# Designing a minibinder for FlgN from Campylobacterales

Target sequence: MLKKYLEGAVTDLQQLMKLTEEDIEDIKKGNHIEIFDRASVKEKLVETFESKKKAIDNEITKKAKLNKGIPLETLLDDIEKKYLEALKSGLLSLKELNRRYARLVVSVGTFYSSLLEKVVPTEMDGYETVVKNSASFLEIKG

Starting binder sequence: SFYDYVLSLLKSDDENDRSKGYSFIEKWLENKDRIFRLAFNEPYKDGGSFSEILKELEKKDKKKKKKK

Predicted starting complex, target first:
Amino acid sequence: MLKKYLEGAVTDLQQLMKLTEEDIEDIKKGNHIEIFDRASVKEKLVETFESKKKAIDNEITKKAKLNKGIPLETLLDDIEKKYLEALKSGLLSLKELNRRYARLVVSVGTFYSSLLEKVVPTEMDGYETVVKNSASFLEIKG
Amino acid sequence: SFYDYVLSLLKSDDENDRSKGYSFIEKWLENKDRIFRLAFNEPYKDGGSFSEILKELEKKDKKKKKKK
């Protein structure tokens, strides 16, 4: 039934938002293992949510075909509309949380890459970036 | 902060501290693409009639608010 799928999709979305808020706090604290473990939970939630989205789409399409010429707004009751509004709001909120989290993920990666270059530089045979000749370091074009 | 702590580990005279600092960095780099995909790529694609339904309901909600 459409209401069952809508309610389940709203629940999944609320859980995705909650887990993403936890990720944002954990990345600030450096709780990397918690983030890695939670990613598996989030991946499964995404799959479940996508399945419910497909089921919702199929149910609404079926209603529209059985009631040709009737506006969709009339085919849905107030409870169903309320769930759809919650889905819309939750998707916007999750998008903003994901944008915020993605920036933190990039920032940590940039910081860690910077640490590897500045604190513990890597030298490799055949690499052109390290020249021991101090003349290239002090070269003046004049 | 935790990230300042990681820096201090890498600068330590103690080999065990440096190894711990590298472990934090290596573990993150091993997982970053997976974490980024979940954070950057929208796990719920816009498209099909579901997205159109949500857009249509938003328009009608705006009309109701204006009349009330």

Every structure and binding outcome here comes from computation rather than experiment.

## Trial 1: p.Tyr44Phe and p.Lys45Ser

What happens when two binder loop residues become phenylalanine and serine? The predicted effect is neutral, so the starting design remains the baseline. Tyr44 lies against target Phe49 and Leu94 and makes a backbone hydrogen bond with Glu50, whereas Phe44 meets target Leu91. Ser45 loses the backbone hydrogen bond to target Lys53. An aromatic ring at 44 apparently finds greasy partners with or without its hydroxyl.

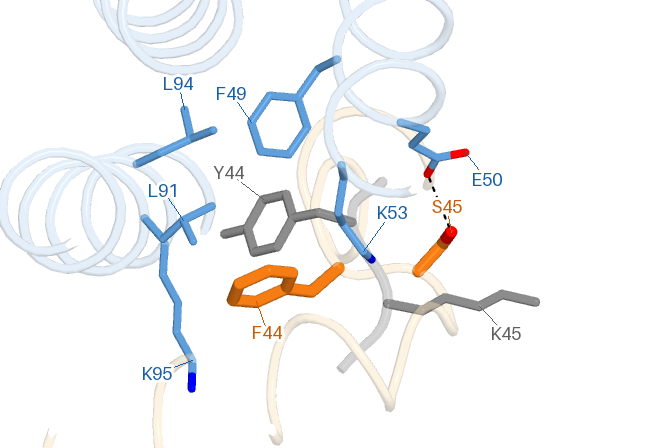
Substitutions p.Tyr44Phe and p.Lys45Ser near target Phe49, Glu50, Lys53, Leu91 and Leu94, with old side chains gray, new ones orange and target residues blue. The close-ups each come from a single predicted structure, whose polar contacts are dashed; a bond that most other predictions lack is treated as absent in the text.

## Trial 2: p.Tyr3Phe and p.Leu57Phe

How does phenylalanine fare in binder helices 1 and 3? The variant is much less likely to bind, by the model, and is dropped. Tyr3 hydrogen-bonds to the backbone of target Ile27 and touches His32, Val108, Phe111 and Tyr112. Phe3 keeps only Val108 and Phe111. Phe57 leaves target Leu84 for Glu73, Leu76 and Lys81, and the binder repositions. The missing hydroxyl is a plausible cause, though either substitution could contribute.

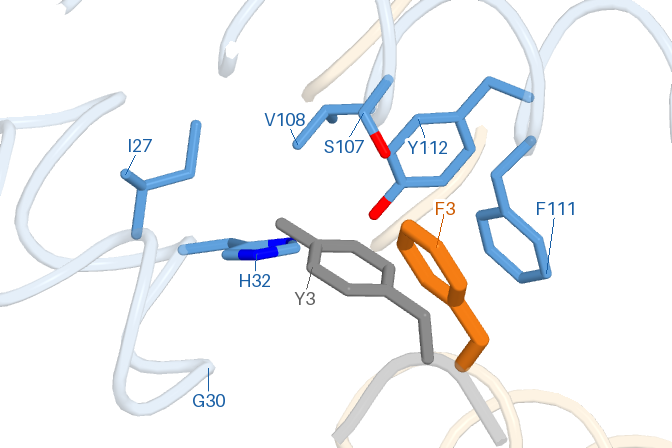
Substitution p.Tyr3Phe near target Ile27, His32, Val108, Phe111 and Tyr112.

## Trial 3: p.Phe2Leu and p.Phe24Val

What if two binder rings become aliphatic side chains? A weaker binder is expected, and the baseline stands. In helix 1, Leu2 keeps target Gly30 but exchanges Lys29 for His32. In helix 2, Val24 only grazes target His32 and Tyr112, as Phe24 does. These small differences do not clearly explain the decline.

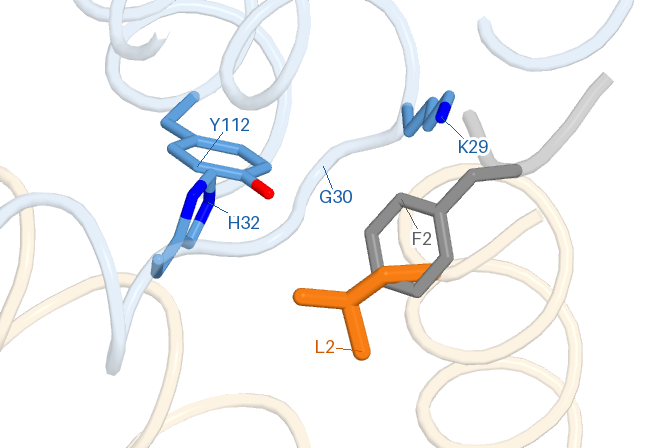
Substitution p.Phe2Leu near target Lys29, Gly30 and His32.

## Trial 4: p.Pro43Ala and p.Lys65Phe

What follows from alanine in the binder's loop and phenylalanine in helix 3? The pair is predicted to be helpful and becomes the new baseline. Pro43 touches target Val46, while Ala43 rests against Glu50 and makes a backbone hydrogen bond to Lys53. Binder Asn41 now meets Val46. Removing proline's ring may let the loop settle more comfortably. Neither residue at 65 holds a lasting target contact, but its contribution cannot be excluded.

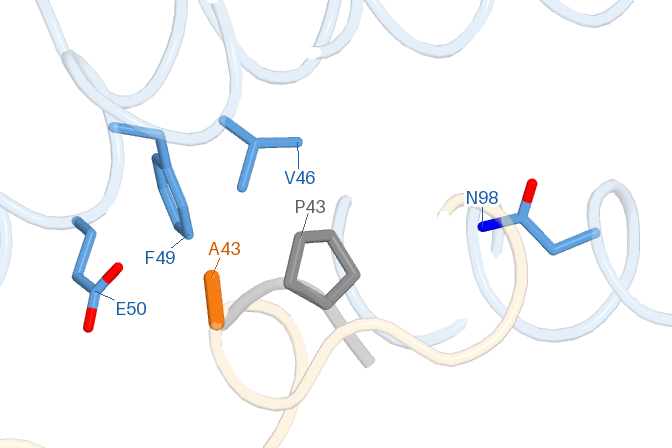
Substitution p.Pro43Ala near target Val46, Phe49 and Glu50.

## Trial 5: p.Ala43Met and p.Lys45Asp

How does the loop respond to methionine and aspartate? The predicted effect is negative, so Ala43 and Lys45 stay. Met43 reaches target Val46 and Phe49, and Asp45 brushes Lys95, but both positions lose their backbone hydrogen bonds to target Lys53. Binder Tyr44 also leaves Val46. The new hydrophobic contacts seem not to repay the disturbance to the loop.

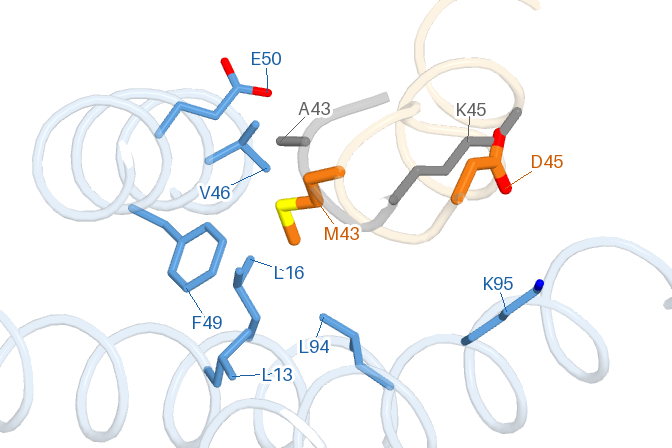
Substitutions p.Ala43Met and p.Lys45Asp near target Val46, Phe49, Glu50 and Lys95.

## Trial 6: p.Asn31Leu and p.Ala39Glu

What do leucine and glutamate do in binder helix 2? They are predicted to be very harmful together and are discarded. Leu31 retains target Phe36 and adds Ile35. Glu39 forms a salt bridge with target Arg99, replacing alanine's close contact and backbone hydrogen bond with Asn98. The binder moves, and its Tyr3 loses the bond to target Ile27. Attractive local gains may thus cost contacts far away.

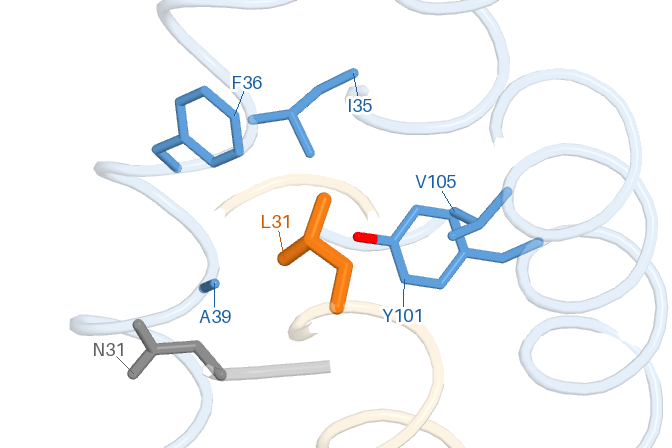
Substitution p.Asn31Leu near target Ile35 and Phe36, with the old binder superimposed on the new pose.

## Trial 7: p.Val6Phe and p.Ala43Tyr

What comes of aromatic rings in helix 1 and the loop? Binding is less likely, by the model, and the baseline is retained. Val6 only skims target Tyr112, whereas Phe6 engages Phe111, Tyr112 and Leu115. Tyr43 keeps alanine's contacts and adds target Leu16, Val46 and Leu94. However, the binder slides, pulling its Tyr3 away from target Ile27, His32 and Val108. The added bulk probably displaces a better arrangement.

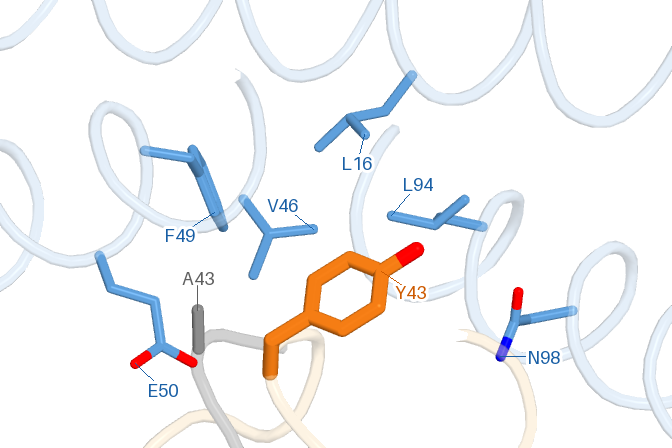
Substitution p.Ala43Tyr near target Leu16, Val46, Glu50 and Leu94.

## Trial 8: p.Tyr3Thr and p.Arg34Trp

How does the binder fare with threonine in helix 1 and tryptophan in helix 2? It is expected to be a far weaker binder and is set aside. The model cannot place it reliably, so its contacts are unknown. Threonine lacks the reach of Tyr3 toward target Ile27. Tryptophan cannot reproduce the salt bridge from Arg34 to target Glu43, and arginine's hydrogen bond to Ser40 is also at risk. Either change could be responsible.

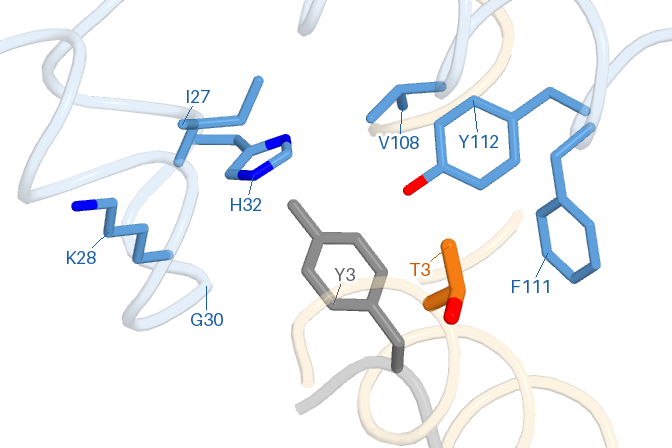
Substitution p.Tyr3Thr near target Ile27, His32, Val108, Phe111 and Tyr112.

## Trial 9: p.Ile25Thr and p.Trp28Met

What if helix 2 carries threonine and methionine? The predicted effect is strongly negative, leaving the baseline in place. No trustworthy complex emerges. In the baseline, Ile25 covers target Tyr112, Leu115 and Leu116, while Trp28 nestles among Ile27, His32, Ile35, Phe36, Val105, Val108 and Tyr112. Small, polar threonine and slender methionine presumably fill this largely hydrophobic surface poorly.

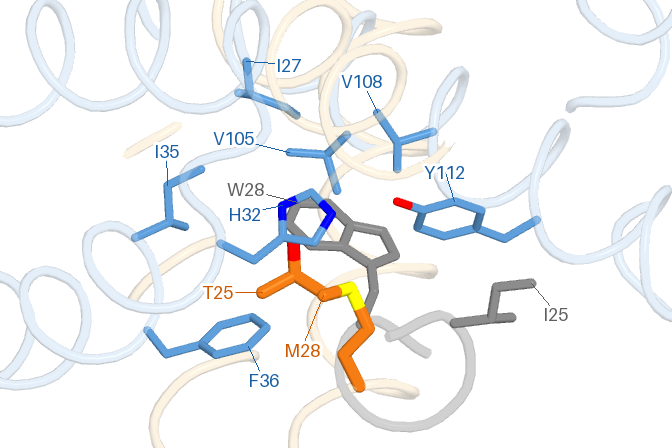
Substitutions p.Trp28Met and p.Ile25Thr near target Ile35, Phe36, Val108 and Tyr112, with the variant superimposed on the earlier design's pose.

## Trial 10: p.Asp4Ser and p.Lys60Arg

What do serine in helix 1 and arginine in helix 3 change? They are predicted to be harmless but no better, and are not kept. Unlike the unengaged Asp4, Ser4 hydrogen-bonds to the backbone of target Lys141. Arg60 adds a salt bridge to lysine's existing contact with target Glu73, but also approaches the positive Lys81. Attraction and repulsion may roughly cancel.

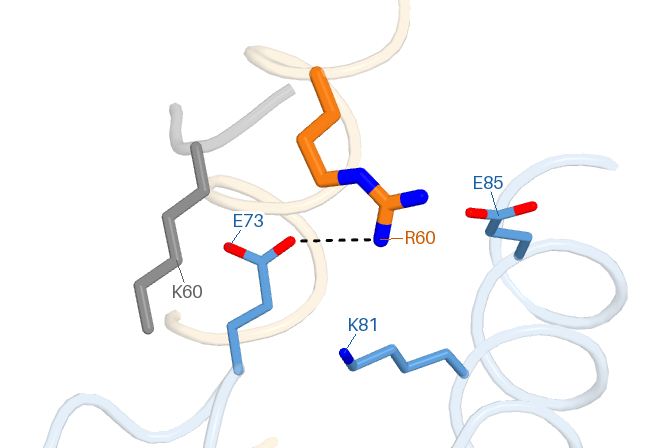
Substitution p.Lys60Arg near target Glu73, Lys81 and Glu85, with the old binder superimposed on the new pose.

## Trial 11: p.Ile25Val and p.Arg34Tyr

How do valine and tyrosine fare in helix 2? By the model, this variant is far less likely to bind, and it goes no further. Its position on the target is uncertain. Valine shortens the side chain facing target Tyr112, Leu115 and Leu116, and tyrosine removes the charge paired with target Glu43. Trials 8 and 9 likewise suggest that binder Arg34 and Ile25 matter, although neither is changed alone.

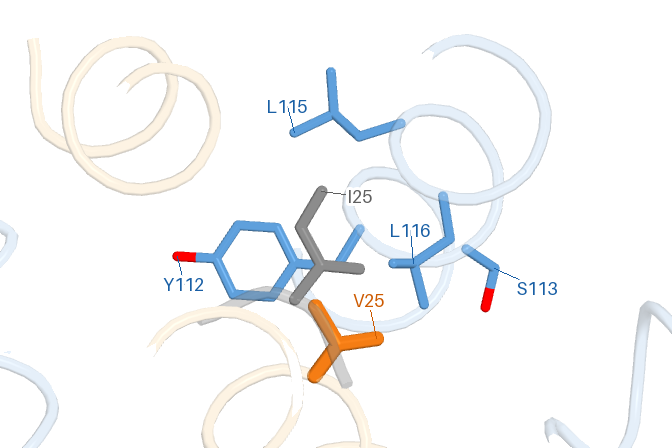
Substitution p.Ile25Val near target Tyr112, Leu115 and Leu116.

## Trial 12: p.Phe36Lys and p.Leu38Phe

What happens with lysine and phenylalanine late in helix 2? The model predicts a much weaker binder, so the baseline holds. Phe36 lies over target Ala102 and Val106, while Lys36 touches only Val105. Phe38 keeps target Lys42 and Glu43 but trades Ala39 for Val46. Binder Ala39 also loses its hold on target Asn98. A charge on the nonpolar patch and crowding at 38 are both plausible costs.

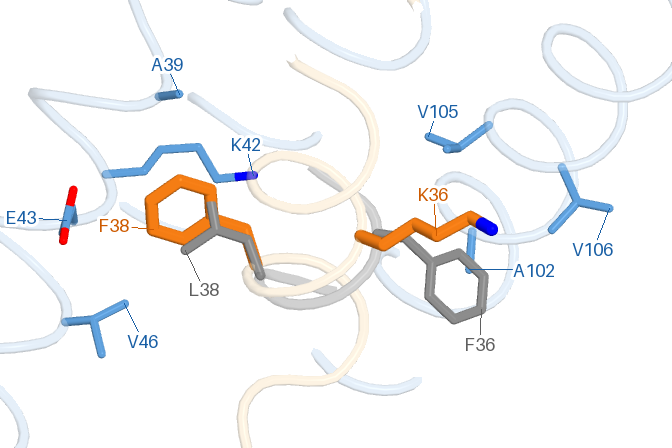
Substitutions p.Leu38Phe and p.Phe36Lys near target Lys42, Glu43, Val46, Ala102, Val105 and Val106.

## Trial 13: p.Tyr44Ala and p.Phe50Trp

What if one binder ring is removed and another enlarged? The combination is predicted to be severely harmful and is dropped. In the loop, Ala44 gives up target Leu16, Val46 and Leu94, touching Lys95 instead. In helix 3, Trp50 gains target Leu91 but loses Ile56, Leu84 and the backbone hydrogen bond to Asp57. Since Phe44 is tolerated in trial 1, the ring at 44 may matter, though tryptophan could also fit badly.

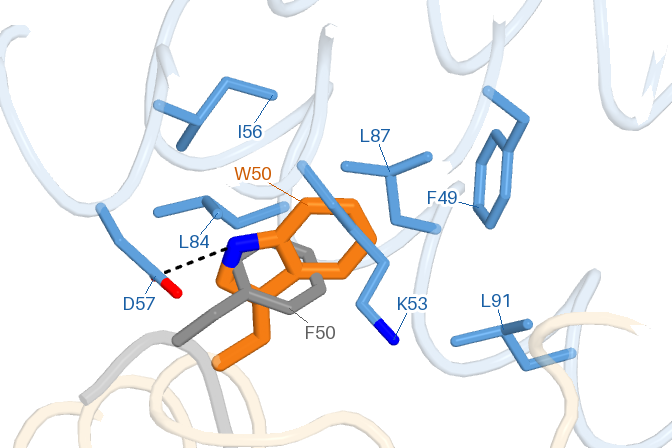
Substitution p.Phe50Trp near target Ile56, Asp57, Leu84, Leu87 and Leu91.

## Trial 14: p.Tyr3Asn and p.Asp61Glu

What follows from asparagine in helix 1 and glutamate in helix 3? The predicted effect is sharply negative, and neither is retained. Asn3 touches only target Phe111 and loses the hydrogen bond to Ile27. Glu61 escapes aspartate's like-charge encounter with target Glu85 without finding a regular partner. Every variant lacking binder Tyr3 fares badly, suggesting that both ring and hydroxyl count, although each carries a second substitution.

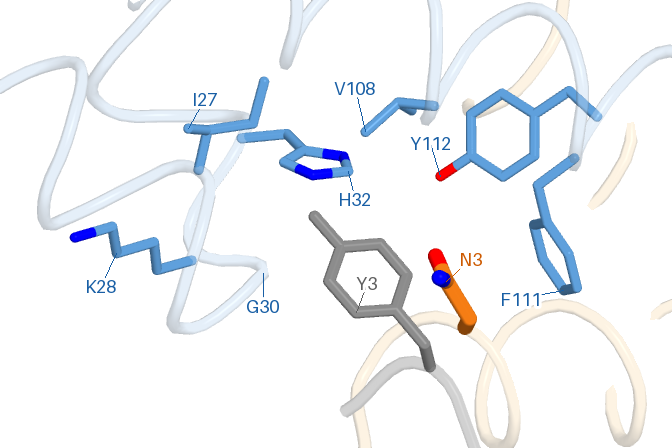
Substitution p.Tyr3Asn near target Ile27, His32, Val108, Phe111 and Tyr112.

## Trial 15: p.Phe24Tyr and p.Glu26Asp

What do tyrosine and aspartate do in helix 2? The variant is expected to be a stronger binder and becomes the baseline. Tyr24 only brushes target His32 and Tyr112, much as Phe24 brushes Tyr112, and neither acid at 26 engages the target consistently. Elsewhere, binder Leu10 gains target Val119, and binder Asp61 moves away from target Glu85. The substituted residues' own contacts do not explain the gain.

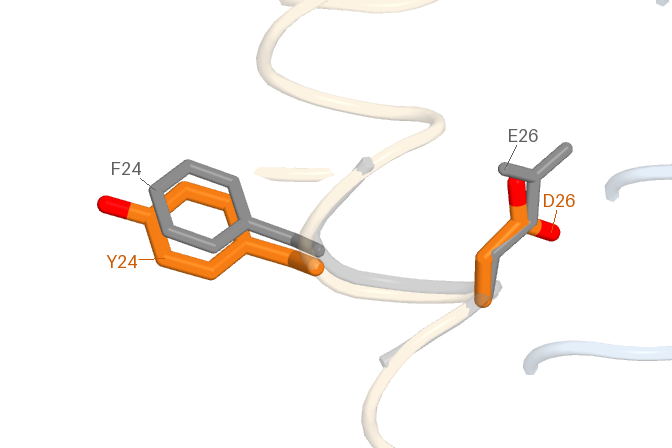
Substitutions p.Phe24Tyr and p.Glu26Asp, with no target residue close enough to be drawn.

## Trial 16: p.Asp46Met and p.Leu54Phe

How do larger hydrophobic residues fare in the loop and helix 3? They are predicted to be harmful, and the baseline stays. Met46 reaches target Leu16, Phe49, Leu91 and Leu94, where aspartate has no persistent partner. Phe54 adds target Leu87 and Leu91 to leucine's Leu84 and Lys88. Meanwhile, binder Lys27, Leu29 and Leu38 lose target Phe36, Gly109 and Lys42, respectively. Filling this end may loosen the seating of helix 2.

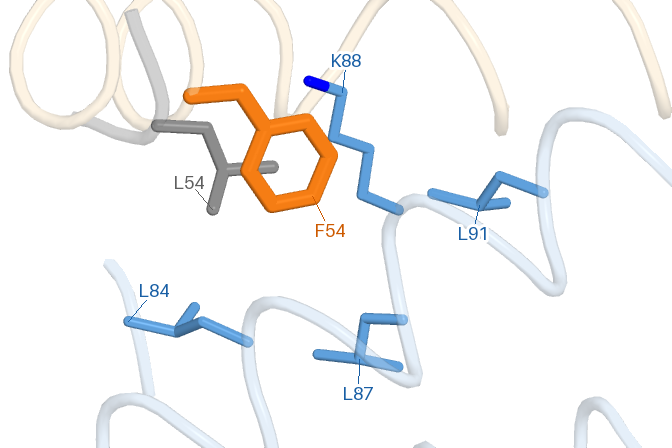
Substitution p.Leu54Phe near target Leu84, Leu87, Lys88 and Leu91.

## Trial 17: p.Glu56Ile and p.Lys68Asn

What if helix 3 takes isoleucine and the binder's tail takes asparagine? Binding becomes much less likely, by the model, and both are discarded. Neither original residue holds the target steadily. Ile56 merely skims target Leu72 and Glu73, and Asn68 stays unengaged. Binder Ile25 and Trp28 lose target Leu115 and Ile35, respectively, but the local contacts do not explain so large a decline.

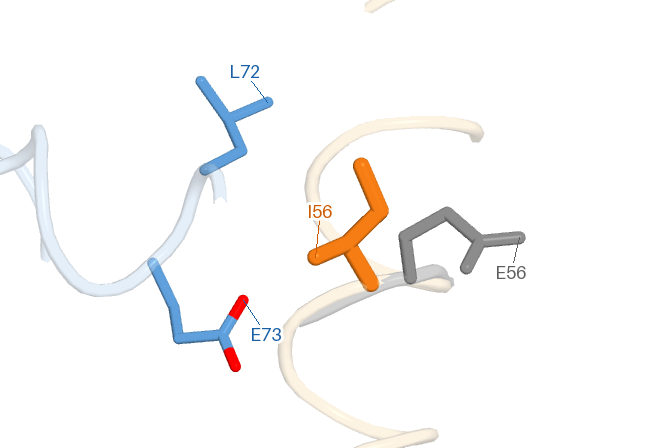
Substitution p.Glu56Ile near target Leu72 and Glu73.

## The resulting design

The best design is that of trial 15, carrying p.Phe24Tyr, p.Glu26Asp, p.Pro43Ala and p.Lys65Phe. It is far more likely to bind than the starting design, by the model, and its interface is predicted with confidence.

Final binder sequence: SFYDYVLSLLKSDDENDRSKGYSYIDKWLENKDRIFRLAFNEAYKDGGSFSEILKELEKKDKKKFKKK

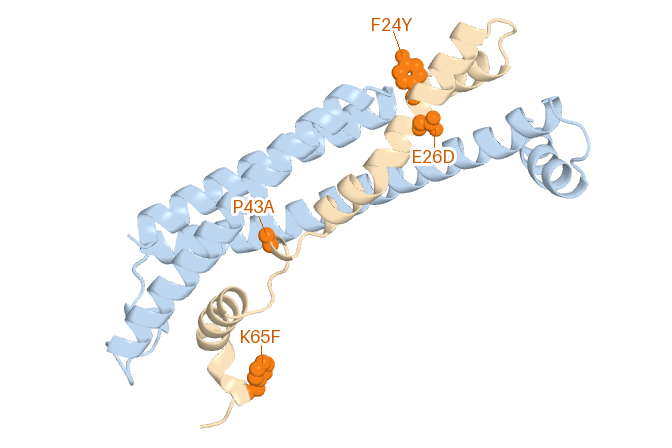
The final complex, with the target pale blue, the binder pale orange and side chains that differ from the start as orange spheres.

## What this target wants from a binder

Because the substitutions come in pairs, preferences at single positions remain inferences.

In helices 1 and 2, the predictions favor tyrosine at binder position 3, with its ring against target Val108, Phe111 and Tyr112 and a hydrogen bond to the Ile27 backbone. They favor hydrophobic Ile25 and broad, aromatic Trp28 around target Tyr112, and positive Arg34 beside target Ser40 and Glu43. Binder Phe36 suits the nonpolar target Ala102 and Val106, Leu38 fits beside target Lys42 and Glu43, and small Ala39 lies close to target Asn98.

In the loop, they favor a small residue at 43, bonding through its backbone to target Lys53, and an aromatic ring at 44 near target Leu94. In helix 3, binder Phe50 and Leu54 supply moderately sized hydrophobic groups around target Leu84.

The predictions disfavor shrinking the anchors at 3, 25, 28 and 44, removing the charge at 34, or introducing one at 36 or 39. They also disfavor extra bulk that wins local contacts while unseating helices 1 and 2.